# Fitting an antibody to the polar loops of an FHA domain

A surface rich in charged and hydroxyl-bearing side chains is well solvated, so a binder must compensate for the water it displaces. The loops of this target, a bacterial FHA domain-containing protein, posed that problem for an antibody Fv. All structures and binding effects described here were computed, and none was measured.

Target sequence: MAARRGASDDFSSEDAAPASGKHLDPTRAGSVKFGLEEAEESGDHAFHEIVTDIFRIGRDPESNLVLKNDTKTSRRHASIKRQGIRYILQDEGSSNGTLVNGAKITGPVDLKIGDTVTIGSREFKFTRNS

Starting antibody: VH: QVQLQQSGAELARPGASVKLSCKASGYTFTSFRMNWVKQRTGQGLEWIGEILPRDGYTYYNEKFKGKATLTADKSSSTAYMQLSSLTSEDSAVYFCTRKEPPGPTFGGVAFYWGQGTLVTVSA VL: QAVVTQESALTTSPGETVTLTCRSSTGAITTDDNLNWVQEKPDHLFTGLIGGVTNRVPGVPARFSGSLIGDKAALTITGAQTEDEAIYFCALDYLDEWVFGGGTKLTVL

Predicted structure:
């Protein structure tokens, strides 16, 4: 089960060095965004920020991330629950399953920065974007 | 062991409504979509719709929109289907079946089925 | 609307190999499709046999296999037994909707 990880402060250790003083500015630290990054055909990357406590992914137009025209994605495919500093991915009973780092998940997964998430034909990387 | 126990046979008049139940045991009810299927005598199977009990999300076959209403009670691990405005076309056996979770070798298979509930609509 | 088509009836004998087929109006069936085979025995006893075109559900006897024949999915019973007399449905999970074929009644004489 290579997709598992515990809740931690690891993502808070990323490059947020303050310009002065010995403590991080809370407003500057609060500008760190977590989301799903996807390569586009142009060679650029799209970043889908996780801004809600429950972030739904699927073909349903009411999803937070709508995977339009992907026949391998279920309407209610997966969700990411934000619990404090933890981002917990769960498959919602999809037809084709949800993969983390190439393995189908069988239960909730604490996402780590750099984890690869596959939903249908689409592949994302869980990351931060400051 | 996974079991789906359905409610008993229903005899109803045209224009009435009935509510069928499907009590699940042997697994985490909120983690699996419950599906409903209609079988008329001498007819094939028709998929009615699905519900995800975790949050009550439903999706219906267009043919059954307005006819069927799917609900679930997480505390009792029971899925329900209400059939409204009954006609003779609604006389059938109705099954609940659990959508299998994604597995290493298969997905989407309706492996576990309830025993069926006969609904008879007659004047 | 997707339509799934099966033979209405087939007859075989114990020990024979029989193949049931399933065609989809959505196009040629491939191993990427969520096409499944389900068995119905008396009295309304339903059991899943094959998922994802080729994958036998754990516990299903090895004589049942799923494959592709041209554009169609196929269920092959190698060495049919009298208890295999049943109705066999193929079911396509297409865009979160289940579409069933009409079912093939298999008689084993």

Residues are numbered sequentially along each chain. Each design was made from the parent sequence, meaning the best one up to that point.

## Light-chain D93P

The first replacement was light-chain D93P, and predicted binding improved. In CDR-L3, Asp93 had hydrogen-bonded to target Ser95, whereas proline rested against both Ser95 and Asn96. The antibody shifted, bringing light-chain Tyr94 against target Thr71 but giving up some CDR-H2 contacts. Proline may have helped by stiffening the loop and sparing the cost of burying a charge. This design became the parent sequence.

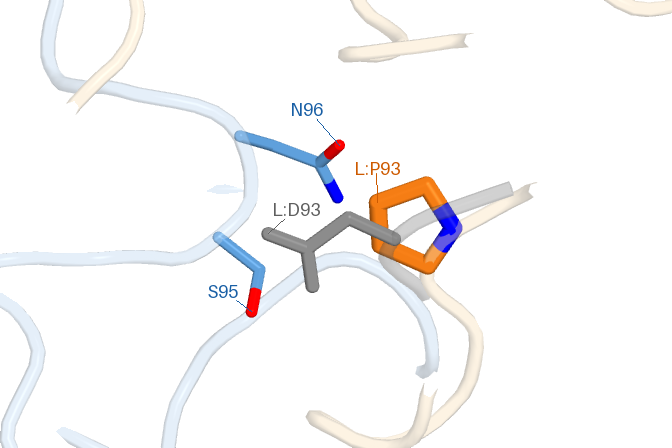
Light-chain D93P beside target Ser95 and Asn96, with the old side chain gray, the new one orange and target residues blue. Only one of the repeated predictions is pictured each time, with dashes for its possible hydrogen bonds; the text follows the consensus of the predictions, so the two can differ.

## Heavy-chain Y57R/Y59W/P101A, light-chain D96E

Heavy-chain Y57R/Y59W/P101A with light-chain D96E rendered the antibody far less potent in predicted binding, and it could not be placed reliably. In the parent, the two tyrosines had lain against target Arg75 and Arg76, while light-chain Asp96 hydrogen-bonded to target Ser74, Ser95 and the Arg75 backbone. The new arginine may have been repelled, or glutamate may have been too long, but neither effect was isolated. The parent was kept.

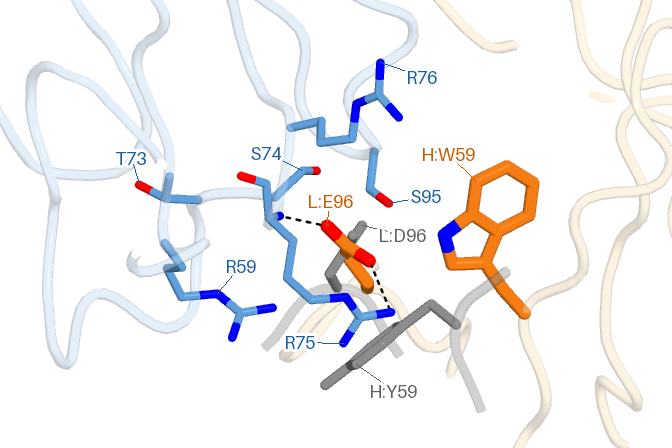
Light-chain D96E and heavy-chain Y59W, with target Arg59, Ser74, Arg75, Arg76 and Ser95.

## Heavy-chain K99P, light-chain D96L

After heavy-chain K99P and light-chain D96L, predicted affinity was far lower, and no dependable arrangement of the complex emerged. Leucine's side chain could not supply the aspartate's hydrogen bonds. Heavy-chain Lys99 had only grazed target Ser94 and Ser95, although proline there could have distorted CDR-H3. Both replacements were dropped.

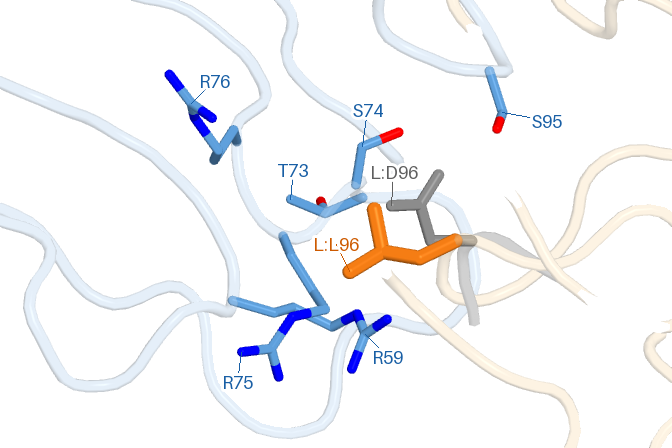
Light-chain D96L overlaid on the parent complex, near target Ser74, Arg75 and Ser95.

## Heavy-chain D55H/P101R, light-chain L95H/W98S

Heavy-chain D55H/P101R with light-chain L95H/W98S was predicted to be a large setback. With the new geometry uncertain, only the old contacts offered clues. Heavy-chain Asp55 had formed a salt bridge with target Arg76, and light-chain Leu95 had nestled against target Arg59 and Thr71. Histidines would reproduce neither the negative charge nor the aliphatic surface, and removing the bulky tryptophan may have loosened CDR-L3. The parent stood.

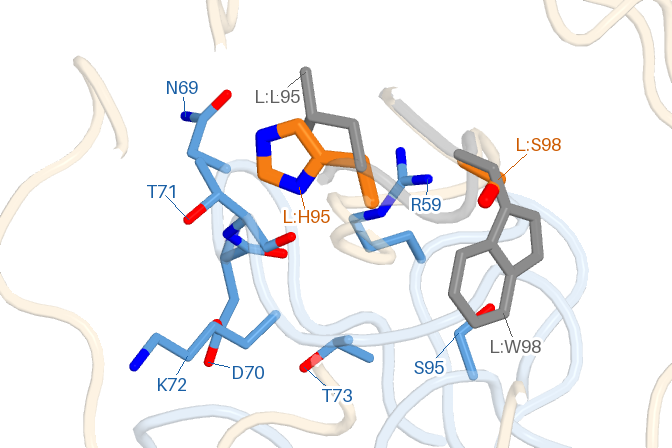
Light-chain L95H/W98S overlaid on the parent complex, near target Arg59, Thr71 and Ser95.

## Heavy-chain R33K, light-chain L95M

Next came heavy-chain R33K with light-chain L95M, and modelled binding improved. The arginine had hydrogen-bonded to the backbone of target Arg76, Glu92 and Gly93; lysine reached only Gly93. Methionine preserved leucine's contacts with target Arg59 and Thr71, including the hydrogen bonds from its own backbone. Its flexibility may have eased the fit, but the contacts did not explain the gain. Both replacements entered the parent sequence.

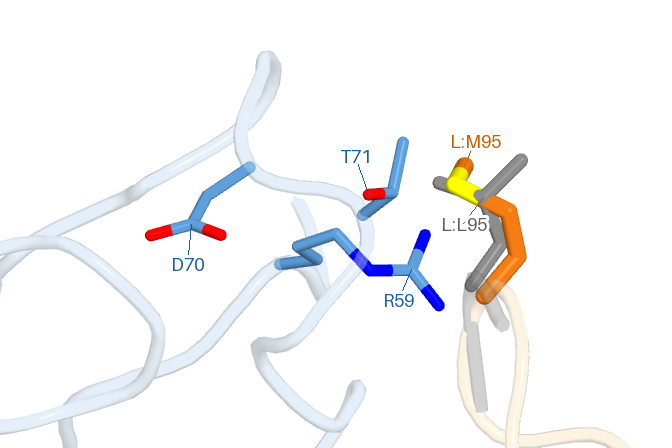
Light-chain L95M beside target Arg59, Asp70 and Thr71.

## Heavy-chain K33N/R54A/G107N, light-chain N55Y

Heavy-chain K33N/R54A/G107N with light-chain N55Y made the antibody a weaker predicted binder. The complex shifted, and the shorter heavy-chain Asn33 lay against target Arg4 instead of bonding to Gly93. Heavy-chain Ala54 gave up a salt bridge to target Glu92, heavy-chain Asn107 met target Lys104, and light-chain Tyr55 made no lasting contact. Lost reach at position 33 was one plausible cause. None was retained.

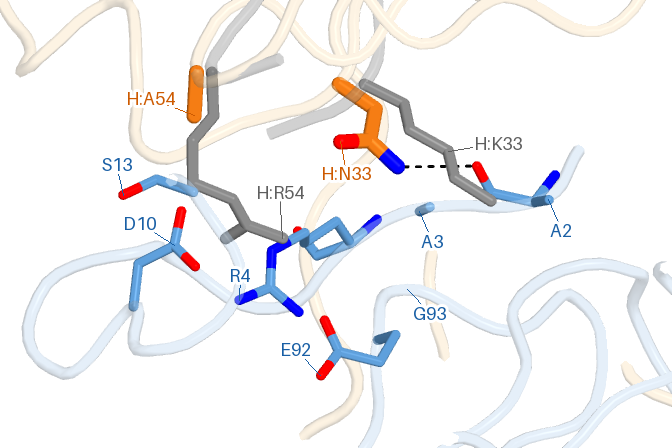
Heavy-chain K33N/R54A, with target Arg4, Glu92 and Gly93.

## Light-chain N34S

After light-chain N34S, computed affinity was about the same. Serine kept the hydrogen bonds to target Ser95 and Asn96 but lost asparagine's close fit against Asn96, while heavy-chain Pro102 gained contact with target Gly97. The smaller polar residue apparently sufficed, but the parent remained unchanged.

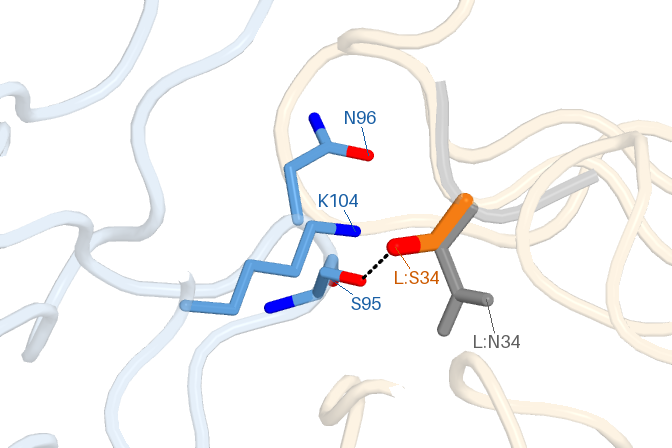
Light-chain N34S, with target Ser95, Asn96 and Lys104.

## Heavy-chain P104L

Heavy-chain P104L was likely neutral for predicted binding. This CDR-H3 proline had no consistent partner, and leucine merely brushed target Thr106, probably burying too little surface to matter. Proline stayed.

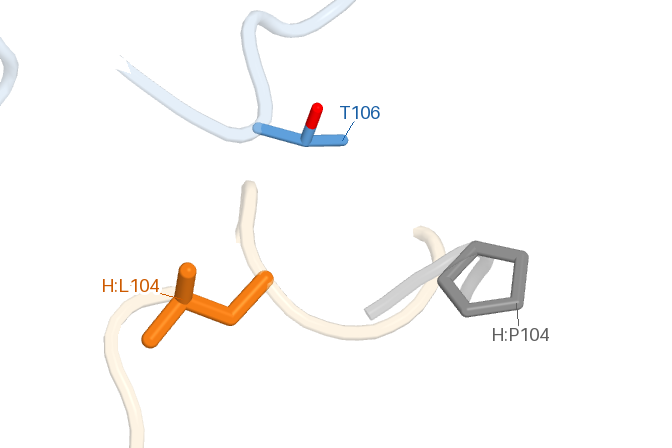
Heavy-chain P104L near target Thr106.

## Heavy-chain R54A/P101Q

In the case of heavy-chain R54A/P101Q, predicted binding held roughly steady. Alanine removed both an attraction to target Glu92 and a close approach to the like-charged target Arg76, effects that may have cancelled. Glutamine, like the proline before it, found no lasting partner. The pair was not adopted, but it suggested that R54A was not the main cause of the earlier decline.

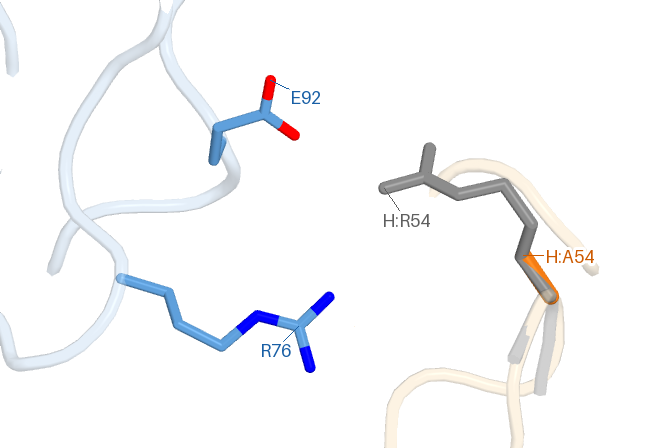
Heavy-chain R54A beside target Arg76 and Glu92.

## Heavy-chain L52N/P101Q/G103S, light-chain N34S

Heavy-chain L52N/P101Q/G103S with light-chain N34S rendered the antibody more potent in predicted binding. Heavy-chain Gln101 now settled against target Gly93, and light-chain Ser34 added hydrogen bonding to target Asn96. Heavy-chain Asn52 lost leucine's faint contact with target Arg76, while heavy-chain Ser103, like glycine, only skimmed target Thr106.

Elsewhere, heavy-chain Lys33 bonded to the target Glu92 backbone, heavy-chain Tyr57 bonded to target Asp60, and heavy-chain Arg54 no longer crowded target Arg76. Because N34S and P101Q had appeared in neutral designs, the benefit probably required the other replacements or the combination. All four were carried forward.

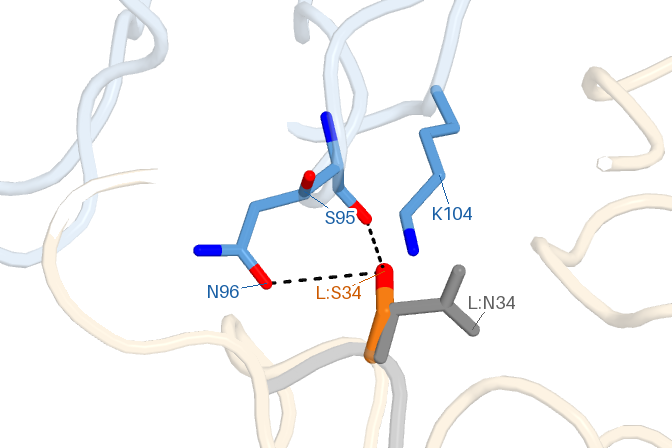
Light-chain N34S in the combined design, with target Ser95, Asn96 and Lys104.

## Heavy-chain P104L in the new parent

After heavy-chain P104L was made in this parent, predicted affinity was lower. Leucine traded a glancing contact with target Thr106 for one with Lys104. Meanwhile, heavy-chain Lys33 lost its bond to target Glu92, and heavy-chain Gln101 left target Gly93. Proline, previously dispensable, may now have supported a useful loop shape, and it was retained.

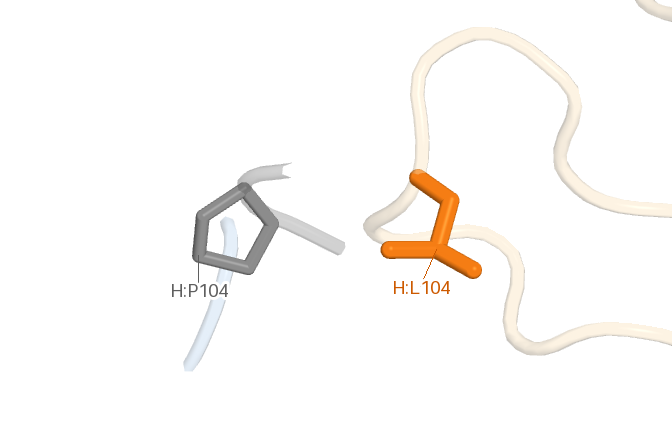
Heavy-chain P104L, with no target residue near enough to be drawn.

## Heavy-chain G107H

Heavy-chain G107H was likely a setback for modelled binding. Glycine had grazed target Lys104, and histidine added only slight contact with Thr106. Although heavy-chain Lys99 gained a bond to the target Ser94 backbone, the same heavy-chain Lys33 and Gln101 contacts disappeared again, suggesting that the added bulk disturbed CDR-H3. Glycine was kept.

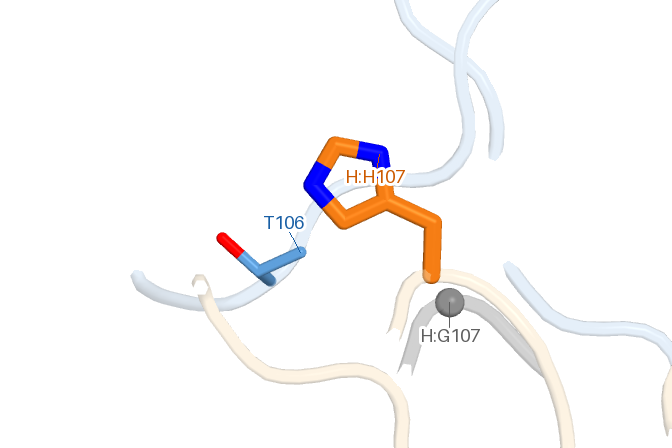
Heavy-chain G107H near target Thr106.

## Heavy-chain Y57F/G107S, light-chain S34G/D96S

With heavy-chain Y57F/G107S and light-chain S34G/D96S, predicted binding worsened greatly, leaving no trustworthy model of the complex. Phenylalanine lacked the hydroxyl of a tyrosine that had bonded to target Asp60 and Arg75, and glycine removed another hydroxyl beside target Asn96. Light-chain Ser96, shorter than aspartate and uncharged, probably could not maintain the network around target Ser74. These losses could not be separated, and the parent stood.

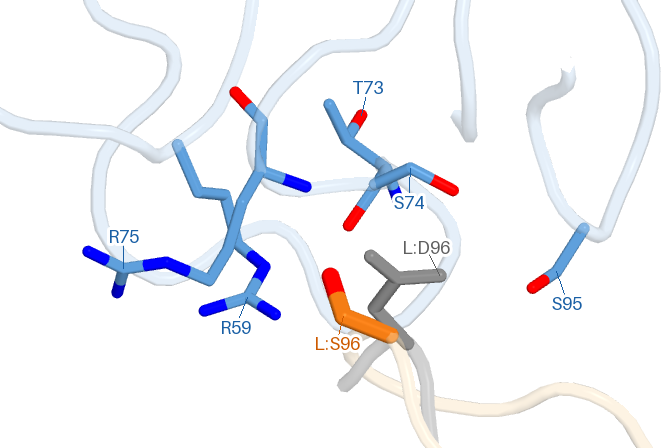
Light-chain D96S overlaid on the parent complex, near target Ser74, Arg75 and Ser95.

## Heavy-chain Y57W, light-chain P93S

Heavy-chain Y57W with light-chain P93S left the antibody a much weaker predicted binder. Tryptophan lay against target Arg75 and Arg76 without tyrosine's hydrogen bonds, although heavy-chain Tyr59 acquired a bond to Arg75. Serine exchanged proline's snug fit for a hydrogen bond to target Ser95, resembling the original aspartate. Either replacement could have been responsible, and neither was kept.

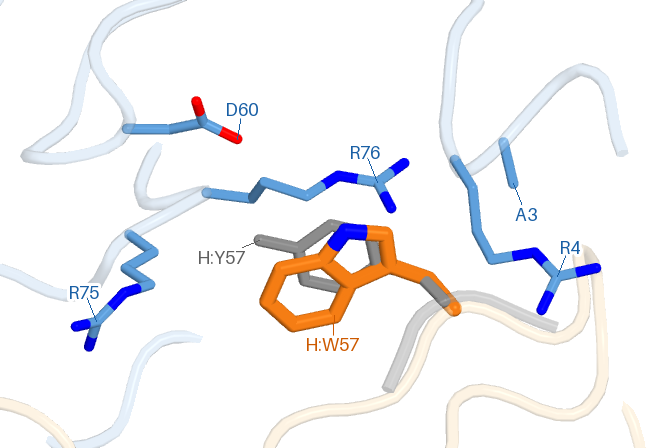
Heavy-chain Y57W beside target Asp60, Arg75 and Arg76.

## The resulting antibody and the target's preferences

The best design combined heavy-chain R33K/L52N/P101Q/G103S with light-chain N34S/D93P/L95M. It was predicted to bind far better than the starting antibody, through a confidently modelled interface.

Final sequence: VH: QVQLQQSGAELARPGASVKLSCKASGYTFTSFKMNWVKQRTGQGLEWIGEINPRDGYTYYNEKFKGKATLTADKSSSTAYMQLSSLTSEDSAVYFCTRKEQPSPTFGGVAFYWGQGTLVTVSA VL: QAVVTQESALTTSPGETVTLTCRSSTGAITTDDSLNWVQEKPDHLFTGLIGGVTNRVPGVPARFSGSLIGDKAALTITGAQTEDEAIYFCALPYMDEWVFGGGTKLTVL

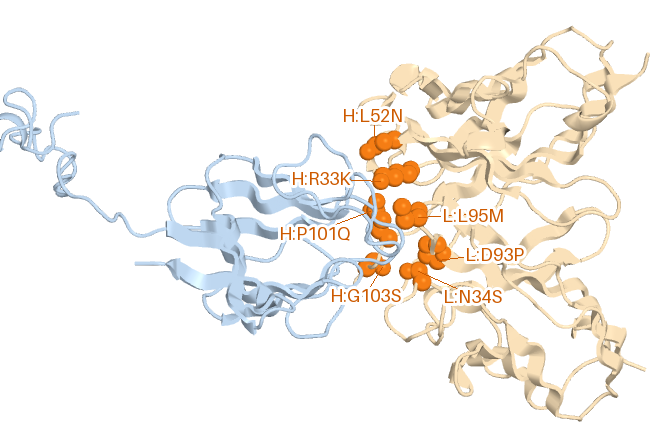
The final complex, with the target pale blue, the antibody pale orange and the replaced side chains as orange spheres.

Among light-chain positions, the predictions favored Asp96 for hydrogen bonding to target Ser74, Ser95 and the Arg75 backbone. Every design that replaced it fared far worse, although each carried other changes. They also favored proline at 93 against target Ser95 and Asn96, a nonpolar side chain at 95 against target Arg59 and Thr71, and a small polar residue at 34.

Among heavy-chain positions, the favored pattern was a long hydrogen-bond donor at 33 reaching the target Glu92 and Gly93 backbone, an acid at 55 facing target Arg76, and tyrosines at 57 and 59 alongside target Arg75 and Arg76. Heavy-chain Gln101 added contact with target Gly93.

The predictions argued against stripping these polar groups or trading a close fit for a hydrogen bond alone. They also discouraged added bulk at heavy-chain Pro104 and Gly107, residues that scarcely met the target but appeared to position others that did.